Biochemist: A tryptophan sits on a strand at this site, among hydrophobic and acidic neighbours. The target is a putative ATP-dependent zinc protease domain-containing protein from Halodesulfovibrio, and the minibinder has 67 residues.

Target: MSEKETLGWKEWASLPDFSISCILAKIDTGARTSSLHTIDEEIFIKDNVEWIRFTIALDSRENRTVSAEAPLMARRSVTNSSGQTEERFVIEALISIGDWRSLAEITLTRRRGMKCRMLVGRTAISGTAIVDPEHTFLHQAPLCG

Starting binder: GIEDMSDEELIALVASGRPLDPEESRAIMRQYLRPDPERARVKSPADKEFMNRARVNHLRWRRAQRQ

Computed backbone of the complex, before any changes:
Amino acid sequence: MSEKETLGWKEWASLPDFSISCILAKIDTGARTSSLHTIDEEIFIKDNVEWIRFTIALDSRENRTVSAEAPLMARRSVTNSSGQTEERFVIEALISIGDWRSLAEITLTRRRGMKCRMLVGRTAISGTAIVDPEHTFLHQAPLCG
Amino acid sequence: GIEDMSDEELIALVASGRPLDPEESRAIMRQYLRPDPERARVKSPADKEFMNRARVNHLRWRRAQRQ
Repeated sequence: MSEKETLGWKEWASLPDFSISCILAKIDTGARTSSLHTIDEEIFIKDNVEWIRFTIALDSRENRTVSAEAPLMARRSVTNSSGQTEERFVIEALISIGDWRSLAEITLTRRRGMKCRMLVGRTAISGTAIVDPEHTFLHQAPLCG
Repeated sequence: GIEDMSDEELIALVASGRPLDPEESRAIMRQYLRPDPERARVKSPADKEFMNRARVNHLRWRRAQRQ
């Protein structure tokens, strides 16, 4: 029986699309889609399709950032508890944790106060990984120290 | 089919700009990102550009469907 990779509930992840070798991620089975904290976002047109330019914060103090751009895969409207509609932008990117790799939709979020800069959701892990709630950092990321 | 294409054939297909339906787009990404045990797959700007071009070709397909 082919077996799923086991991930700790917190892991160091890589995002090769953005040349990020080390970003702290929570593996969150309570979230359908993965998310990534961004500071800035700007939509622009390239090759007759929408792209998004954004800045990724690598730590909670936002002293380390990476600028990136990617095709805009989706716009999602979310109504908050006060009745206001907010747009969320979705990209696609490869997520790597150790030898586990997943090509996943990632929602860009601007909410401050998140401890982990990235959440890895159910759509990223379904079929290929399970989460061990007792452990963190089951996969060594040599470049993360 | 796409799963039988070499990397060179995949690169040419993606570079052509041909719209890619959802199954084609997924297959291209899966095939290109497979580990290659005979050489280490090095993450590079060319890989990023290839993946983004494939995504753009898929988005062109979606636009054509929305008439």

Structural biologist: That tryptophan is the target's W51, and the binder's fourth helix lies across it. All structures and effects here come from computation, not experiment. Each round tests a substitution in the parent sequence, the best design so far.

Biochemist: Label L to A at position 59 as a gain, a loss or neutral for binding.

Structural biologist: A large predicted loss. L59, on the fourth helix, rests against the target's V49 and M73. With alanine, the model cannot place the binder reliably, perhaps because a methyl group covers too little of that hydrophobic patch.

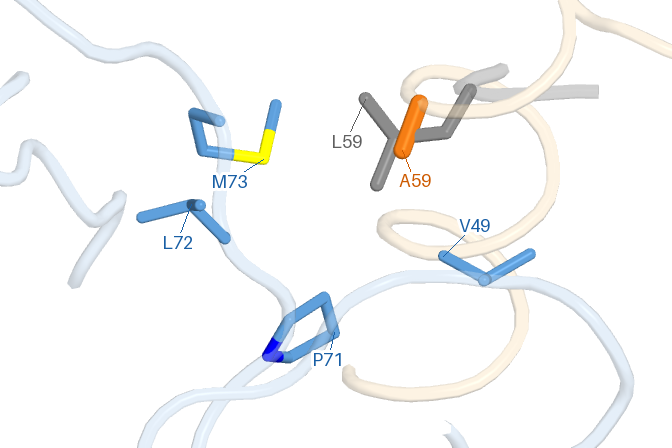
L to A at position 59 near the target's V49 and M73, with the old side chain gray, the new one orange and target residues blue. The close-ups each come from a single predicted structure, whose polar contacts are dashed; the text follows the consensus of the predictions, so the two can differ.

Biochemist: True or false: L to Q at position 59 would outperform the parent sequence.

Structural biologist: False, it is predicted to underperform badly, again without a dependable binding mode. Glutamine has the reach but ends in a polar amide, so the patch seems to need both bulk and nonpolar character.

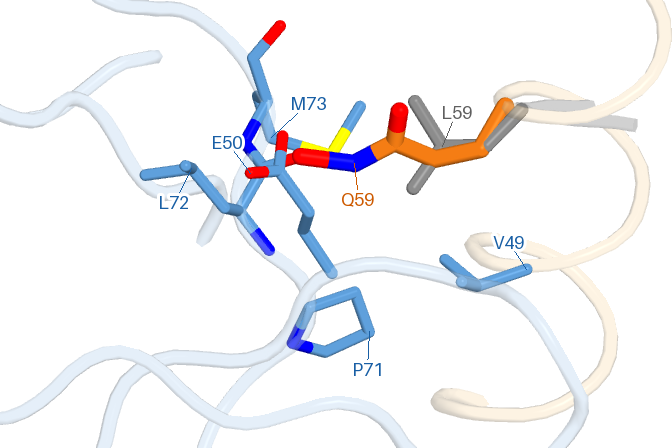
L to Q at position 59, with the target's V49, P71 and M73.

Biochemist: Were the binder to carry N to D at position 52, how would it fare?

Structural biologist: Worse, by prediction. N52, on the same helix, lies against the target's W51 and P71. Aspartate keeps only W51, and the binder's R55 loses touch with the target's M73. A negative charge may be unwelcome near the target's E69.

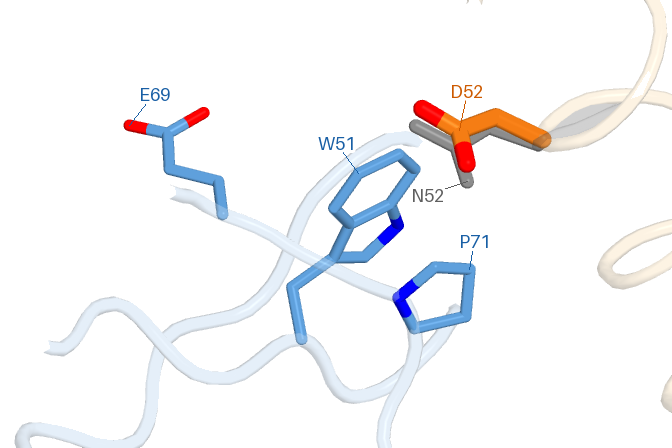
N to D at position 52, with the target's W51, E69 and P71.

Biochemist: Is L to F at position 33 a gain, a loss or neutral?

Structural biologist: A predicted loss. L33, on the second helix, meets the target's L94. Phenylalanine gives that up and only grazes the target's R101, so the ring probably fits less well than the branched leucine.

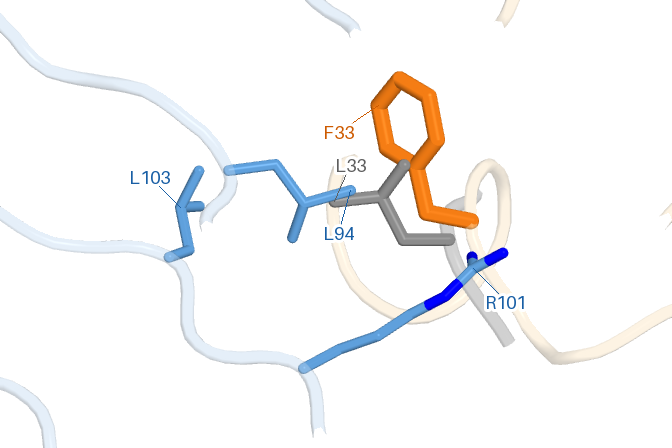
L to F at position 33, with the target's L94, R101 and L103.

Biochemist: True or false: R to F at position 55 would beat the parent sequence.

Structural biologist: False, it falls far behind in the predictions. From the fourth helix, R55 forms salt bridges with the target's D17 and E92, hydrogen bonds to the E92 backbone, and lies against P71, M73 and E92. Phenylalanine can supply none of the polar interactions, and no reliable complex emerges.

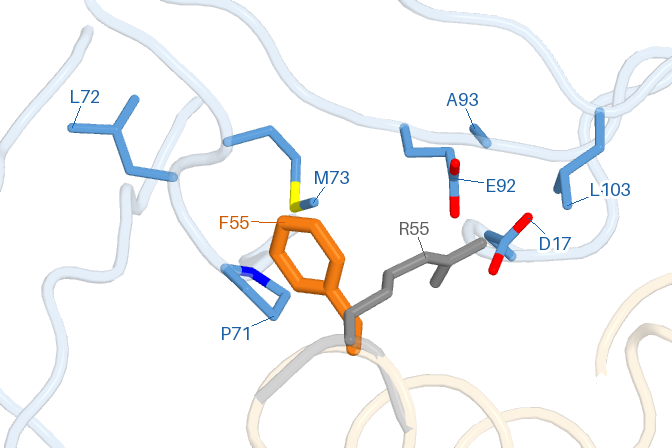
R to F at position 55, laid onto the earlier design's pose, with the target's D17, P71 and E92.

Biochemist: How would it fare with R to Y at position 55?

Structural biologist: Likely far worse, with the modelled placement again uncertain. Tyrosine adds a hydrogen-bonding hydroxyl, but that apparently cannot replace a positive charge between two carboxylates.

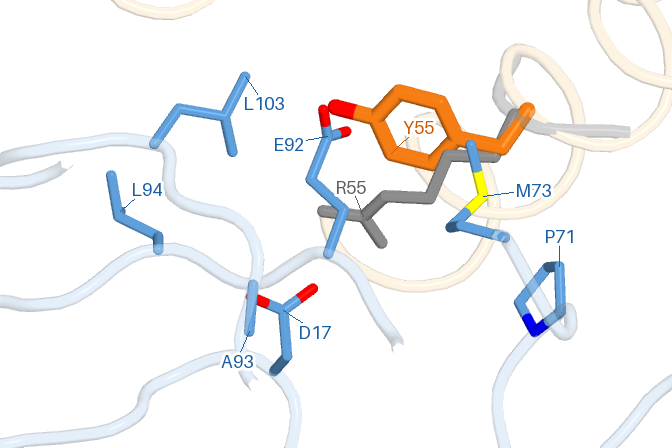
R to Y at position 55, laid onto the earlier design's pose, with the target's D17, M73 and E92.

Biochemist: How would you label N to Q at position 52?

Structural biologist: A large predicted loss, with no trustworthy pose. Glutamine keeps the amide but adds a methylene, which may be awkward against the target's W51 and P71. Together with the aspartate result, this suggests both length and neutrality matter.

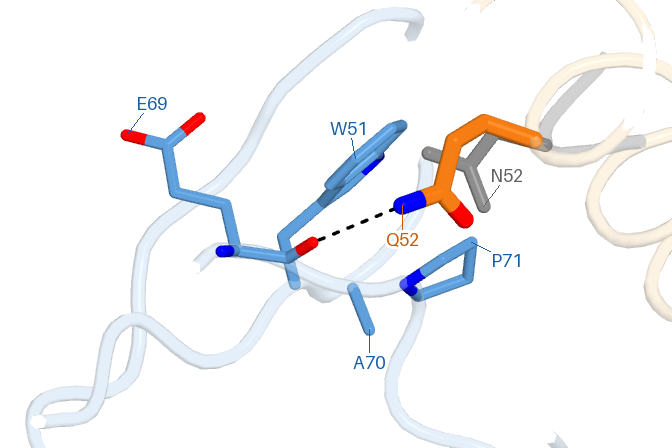
N to Q at position 52, with the target's W51, E69 and P71.

Biochemist: True or false: R to N at position 55 would outperform the parent sequence.

Structural biologist: False, it is predicted to do far worse, and no convincing pose is found. Asparagine is polar but short and neutral. All three replacements lack arginine's charge and flexible reach toward the target's D17 and E92, a plausible shared cause.

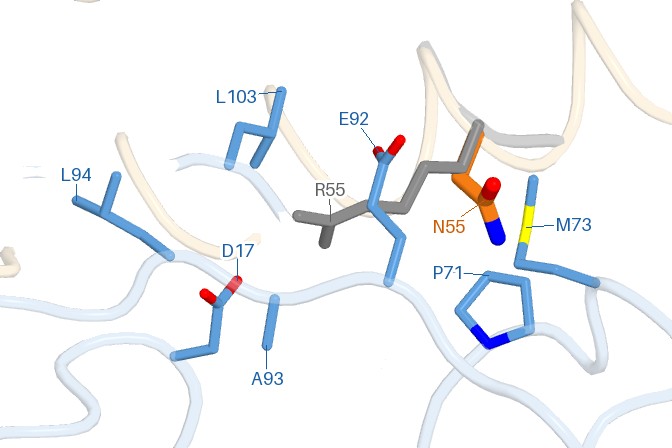
R to N at position 55, laid onto the earlier design's pose, with the target's D17, P71 and E92.

Biochemist: Were the binder to carry V to Y at position 56, what then?

Structural biologist: Much worse, the predictions say. V56, on the fourth helix, nestles among the target's V49, W51 and P71. Tyrosine is probably too large for that space, and the model settles on no clear arrangement.

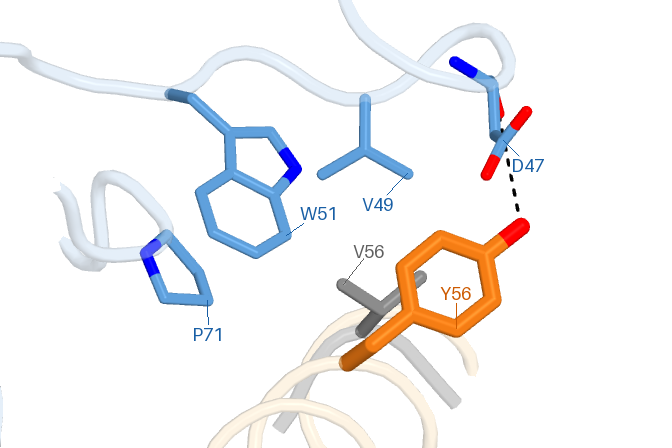
V to Y at position 56, with the target's V49, W51 and P71.

Biochemist: Gain, loss or neutral for V to M at position 56?

Structural biologist: A large predicted loss. Methionine keeps the target's V49 and W51 but trades P71 for D47. The binder's K48 gains a hydrogen bond to the target's S19, without making up the difference. Both variants suggest this spot prefers a compact side chain.

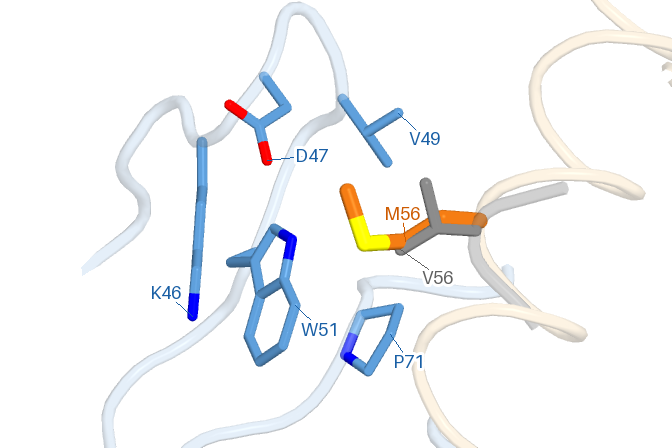
V to M at position 56, with the target's D47, V49, W51 and P71.

Biochemist: True or false: K to M at position 43 would outperform the parent sequence.

Structural biologist: True, by a wide predicted margin, and it is carried forward. K43, in a loop, touches only the target's P16, whereas methionine lies against P16, D17 and L94. An uncharged chain probably suits the proline and leucine surfaces better. The binder also gains a hydrogen bond from K48 to the target's S19 and a salt bridge from R62 to its E105.

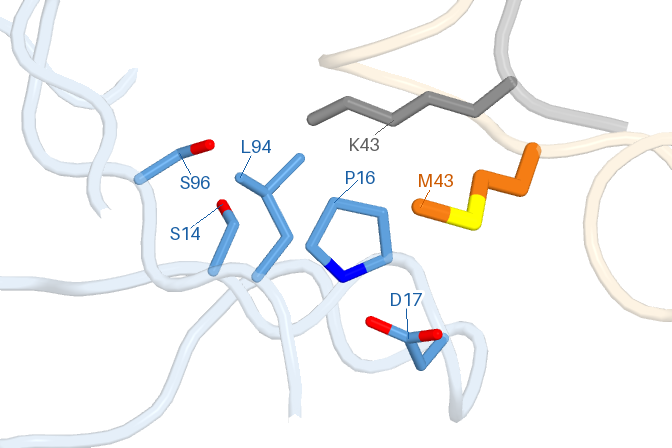
K to M at position 43, with the target's P16, D17 and L94.

Biochemist: How would that new parent sequence fare with P to L at position 35?

Structural biologist: Better, by prediction, so L35 stays too. Neither residue makes a lasting contact with the target, so contacts do not explain the gain. Leucine might favor the second helix more than proline does, but that is conjecture.

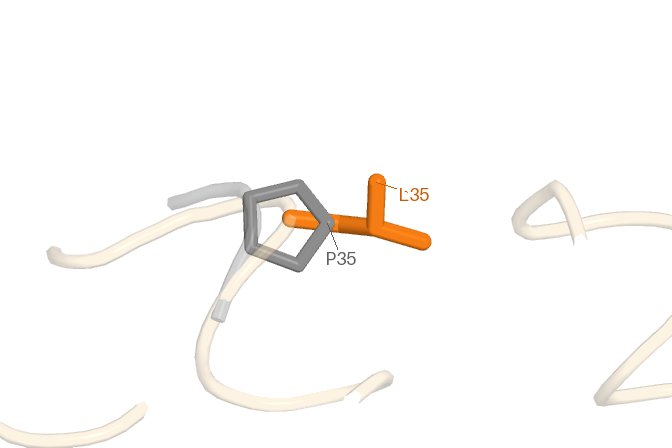
P to L at position 35, with no target residue close enough to be drawn.

Biochemist: Label M to D at position 29: gain, loss or neutral?

Structural biologist: A large predicted loss. M29, on the second helix, leans on the target's L103. Aspartate still touches it but brings a negative charge near the target's E92, and the parent sequence's salt bridge from R26 to E92 disappears. Repulsion is a likely cause.

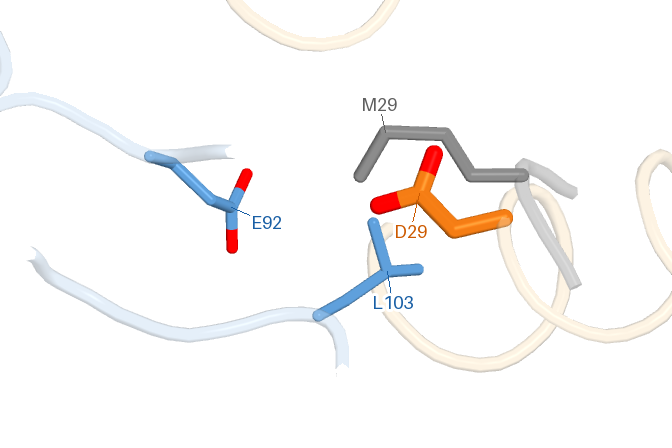
M to D at position 29, with the target's E92 and L103.

Biochemist: True or false: K to L at position 48 would outperform the parent sequence.

Structural biologist: False, the two are predicted roughly to tie, so K48 stays. On the fourth helix, leucine keeps lysine's contact with the target's D17 but cannot hydrogen bond to S19. The binder's R55 regains the target's M73, while M43 loses the target's L94. These shifts may cancel out.

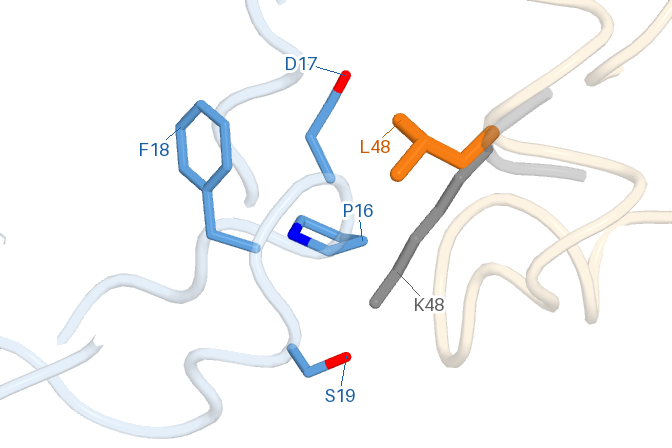
K to L at position 48, with the target's D17 and S19.

Biochemist: Were the binder to carry R to F at position 41, how would it compare?

Structural biologist: Likely on par, and R41 is retained. From the third helix, arginine just brushes the target's P16 and R101, and phenylalanine brushes P16 and G98. The position seems peripheral. The binder's R26 loses its bridge to the target's E92 here too, so that loss is not always costly.

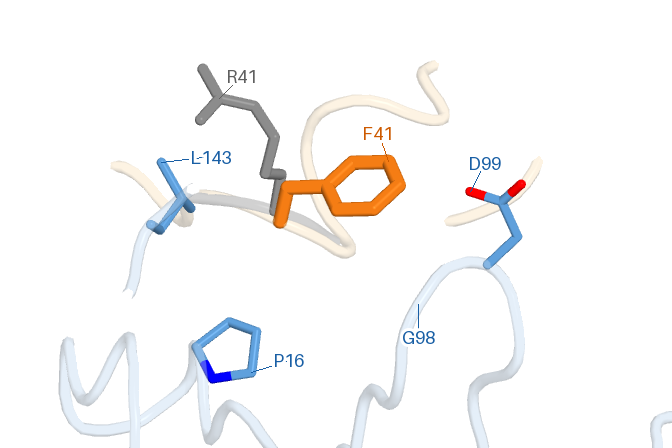
R to F at position 41, with the target's P16 and G98.

Biochemist: Which label fits L to H at position 33?

Structural biologist: Loss, as predicted. Histidine only skims the target's L94, and the binder's R26 again parts from the target's E92. Both rings tried here weaken the L94 contact, which suggests an aliphatic side chain fits best.

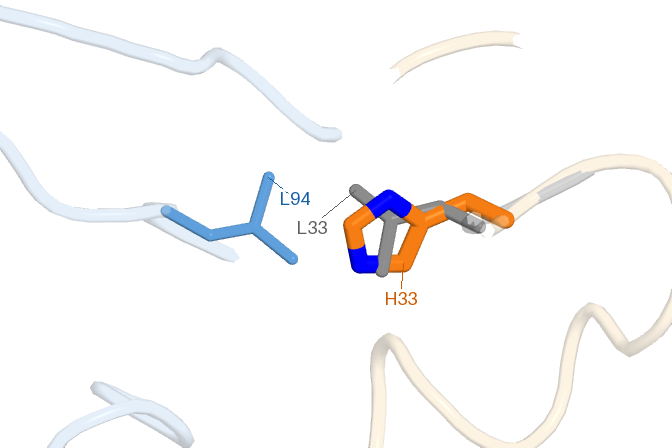
L to H at position 33, with the target's L94.

Biochemist: True or false: R to K at position 53 would outperform the parent sequence.

Structural biologist: False, the prediction is about even, and R53 remains. This fourth-helix arginine forms a salt bridge with the target's D47 in the starting design, but has no persistent contact in the parent sequence. Neither does lysine, so there is probably little to change.

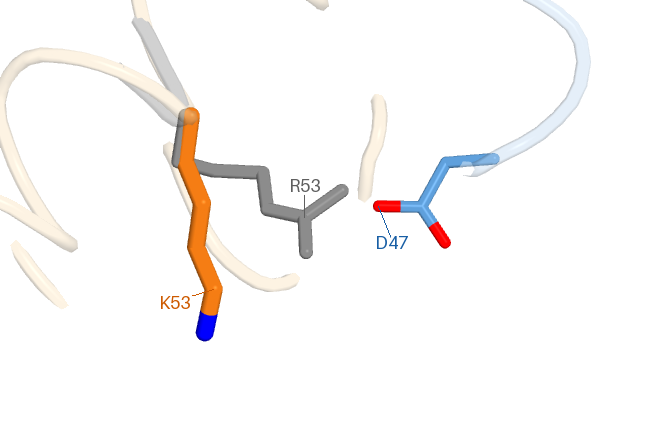
R to K at position 53, with the target's D47.

Biochemist: Which design comes out best overall?

Structural biologist: The one with K to M at position 43 and P to L at position 35. It ranks far above the start, with a confidently predicted interface.

Final binder: GIEDMSDEELIALVASGRPLDPEESRAIMRQYLRLDPERARVMSPADKEFMNRARVNHLRWRRAQRQ

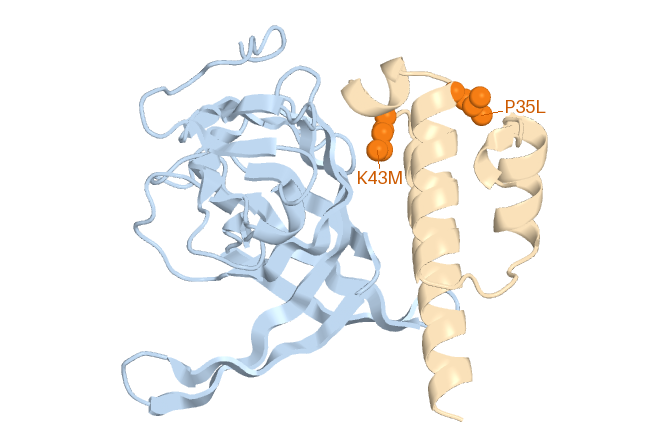
The whole final complex, with the target pale blue, the binder pale orange and the side chains that differ from the start as orange spheres.

Biochemist: So what does this target want from a binder?

Structural biologist: The predictions favor a closely fitted fourth helix: arginine at 55 for the target's D17 and E92, a short neutral amide at 52 and compact valine at 56 against its W51 and P71, and leucine at 59 on its M73. They also favor methionine at 43 and leucine at 33 against the target's L94, and methionine at 29 on its L103. Leucine at 35 helps without a steady contact.

The binder's R26, A40, R60, R62 and R63 add polar contacts but are untested, while positions 41, 48 and 53 tolerate the substitutions tried. The predictions argue against acidic residues at 29 or 52, rings at 33, larger side chains at 52 or 56, a small or polar residue at 59, and giving up the charge at 55.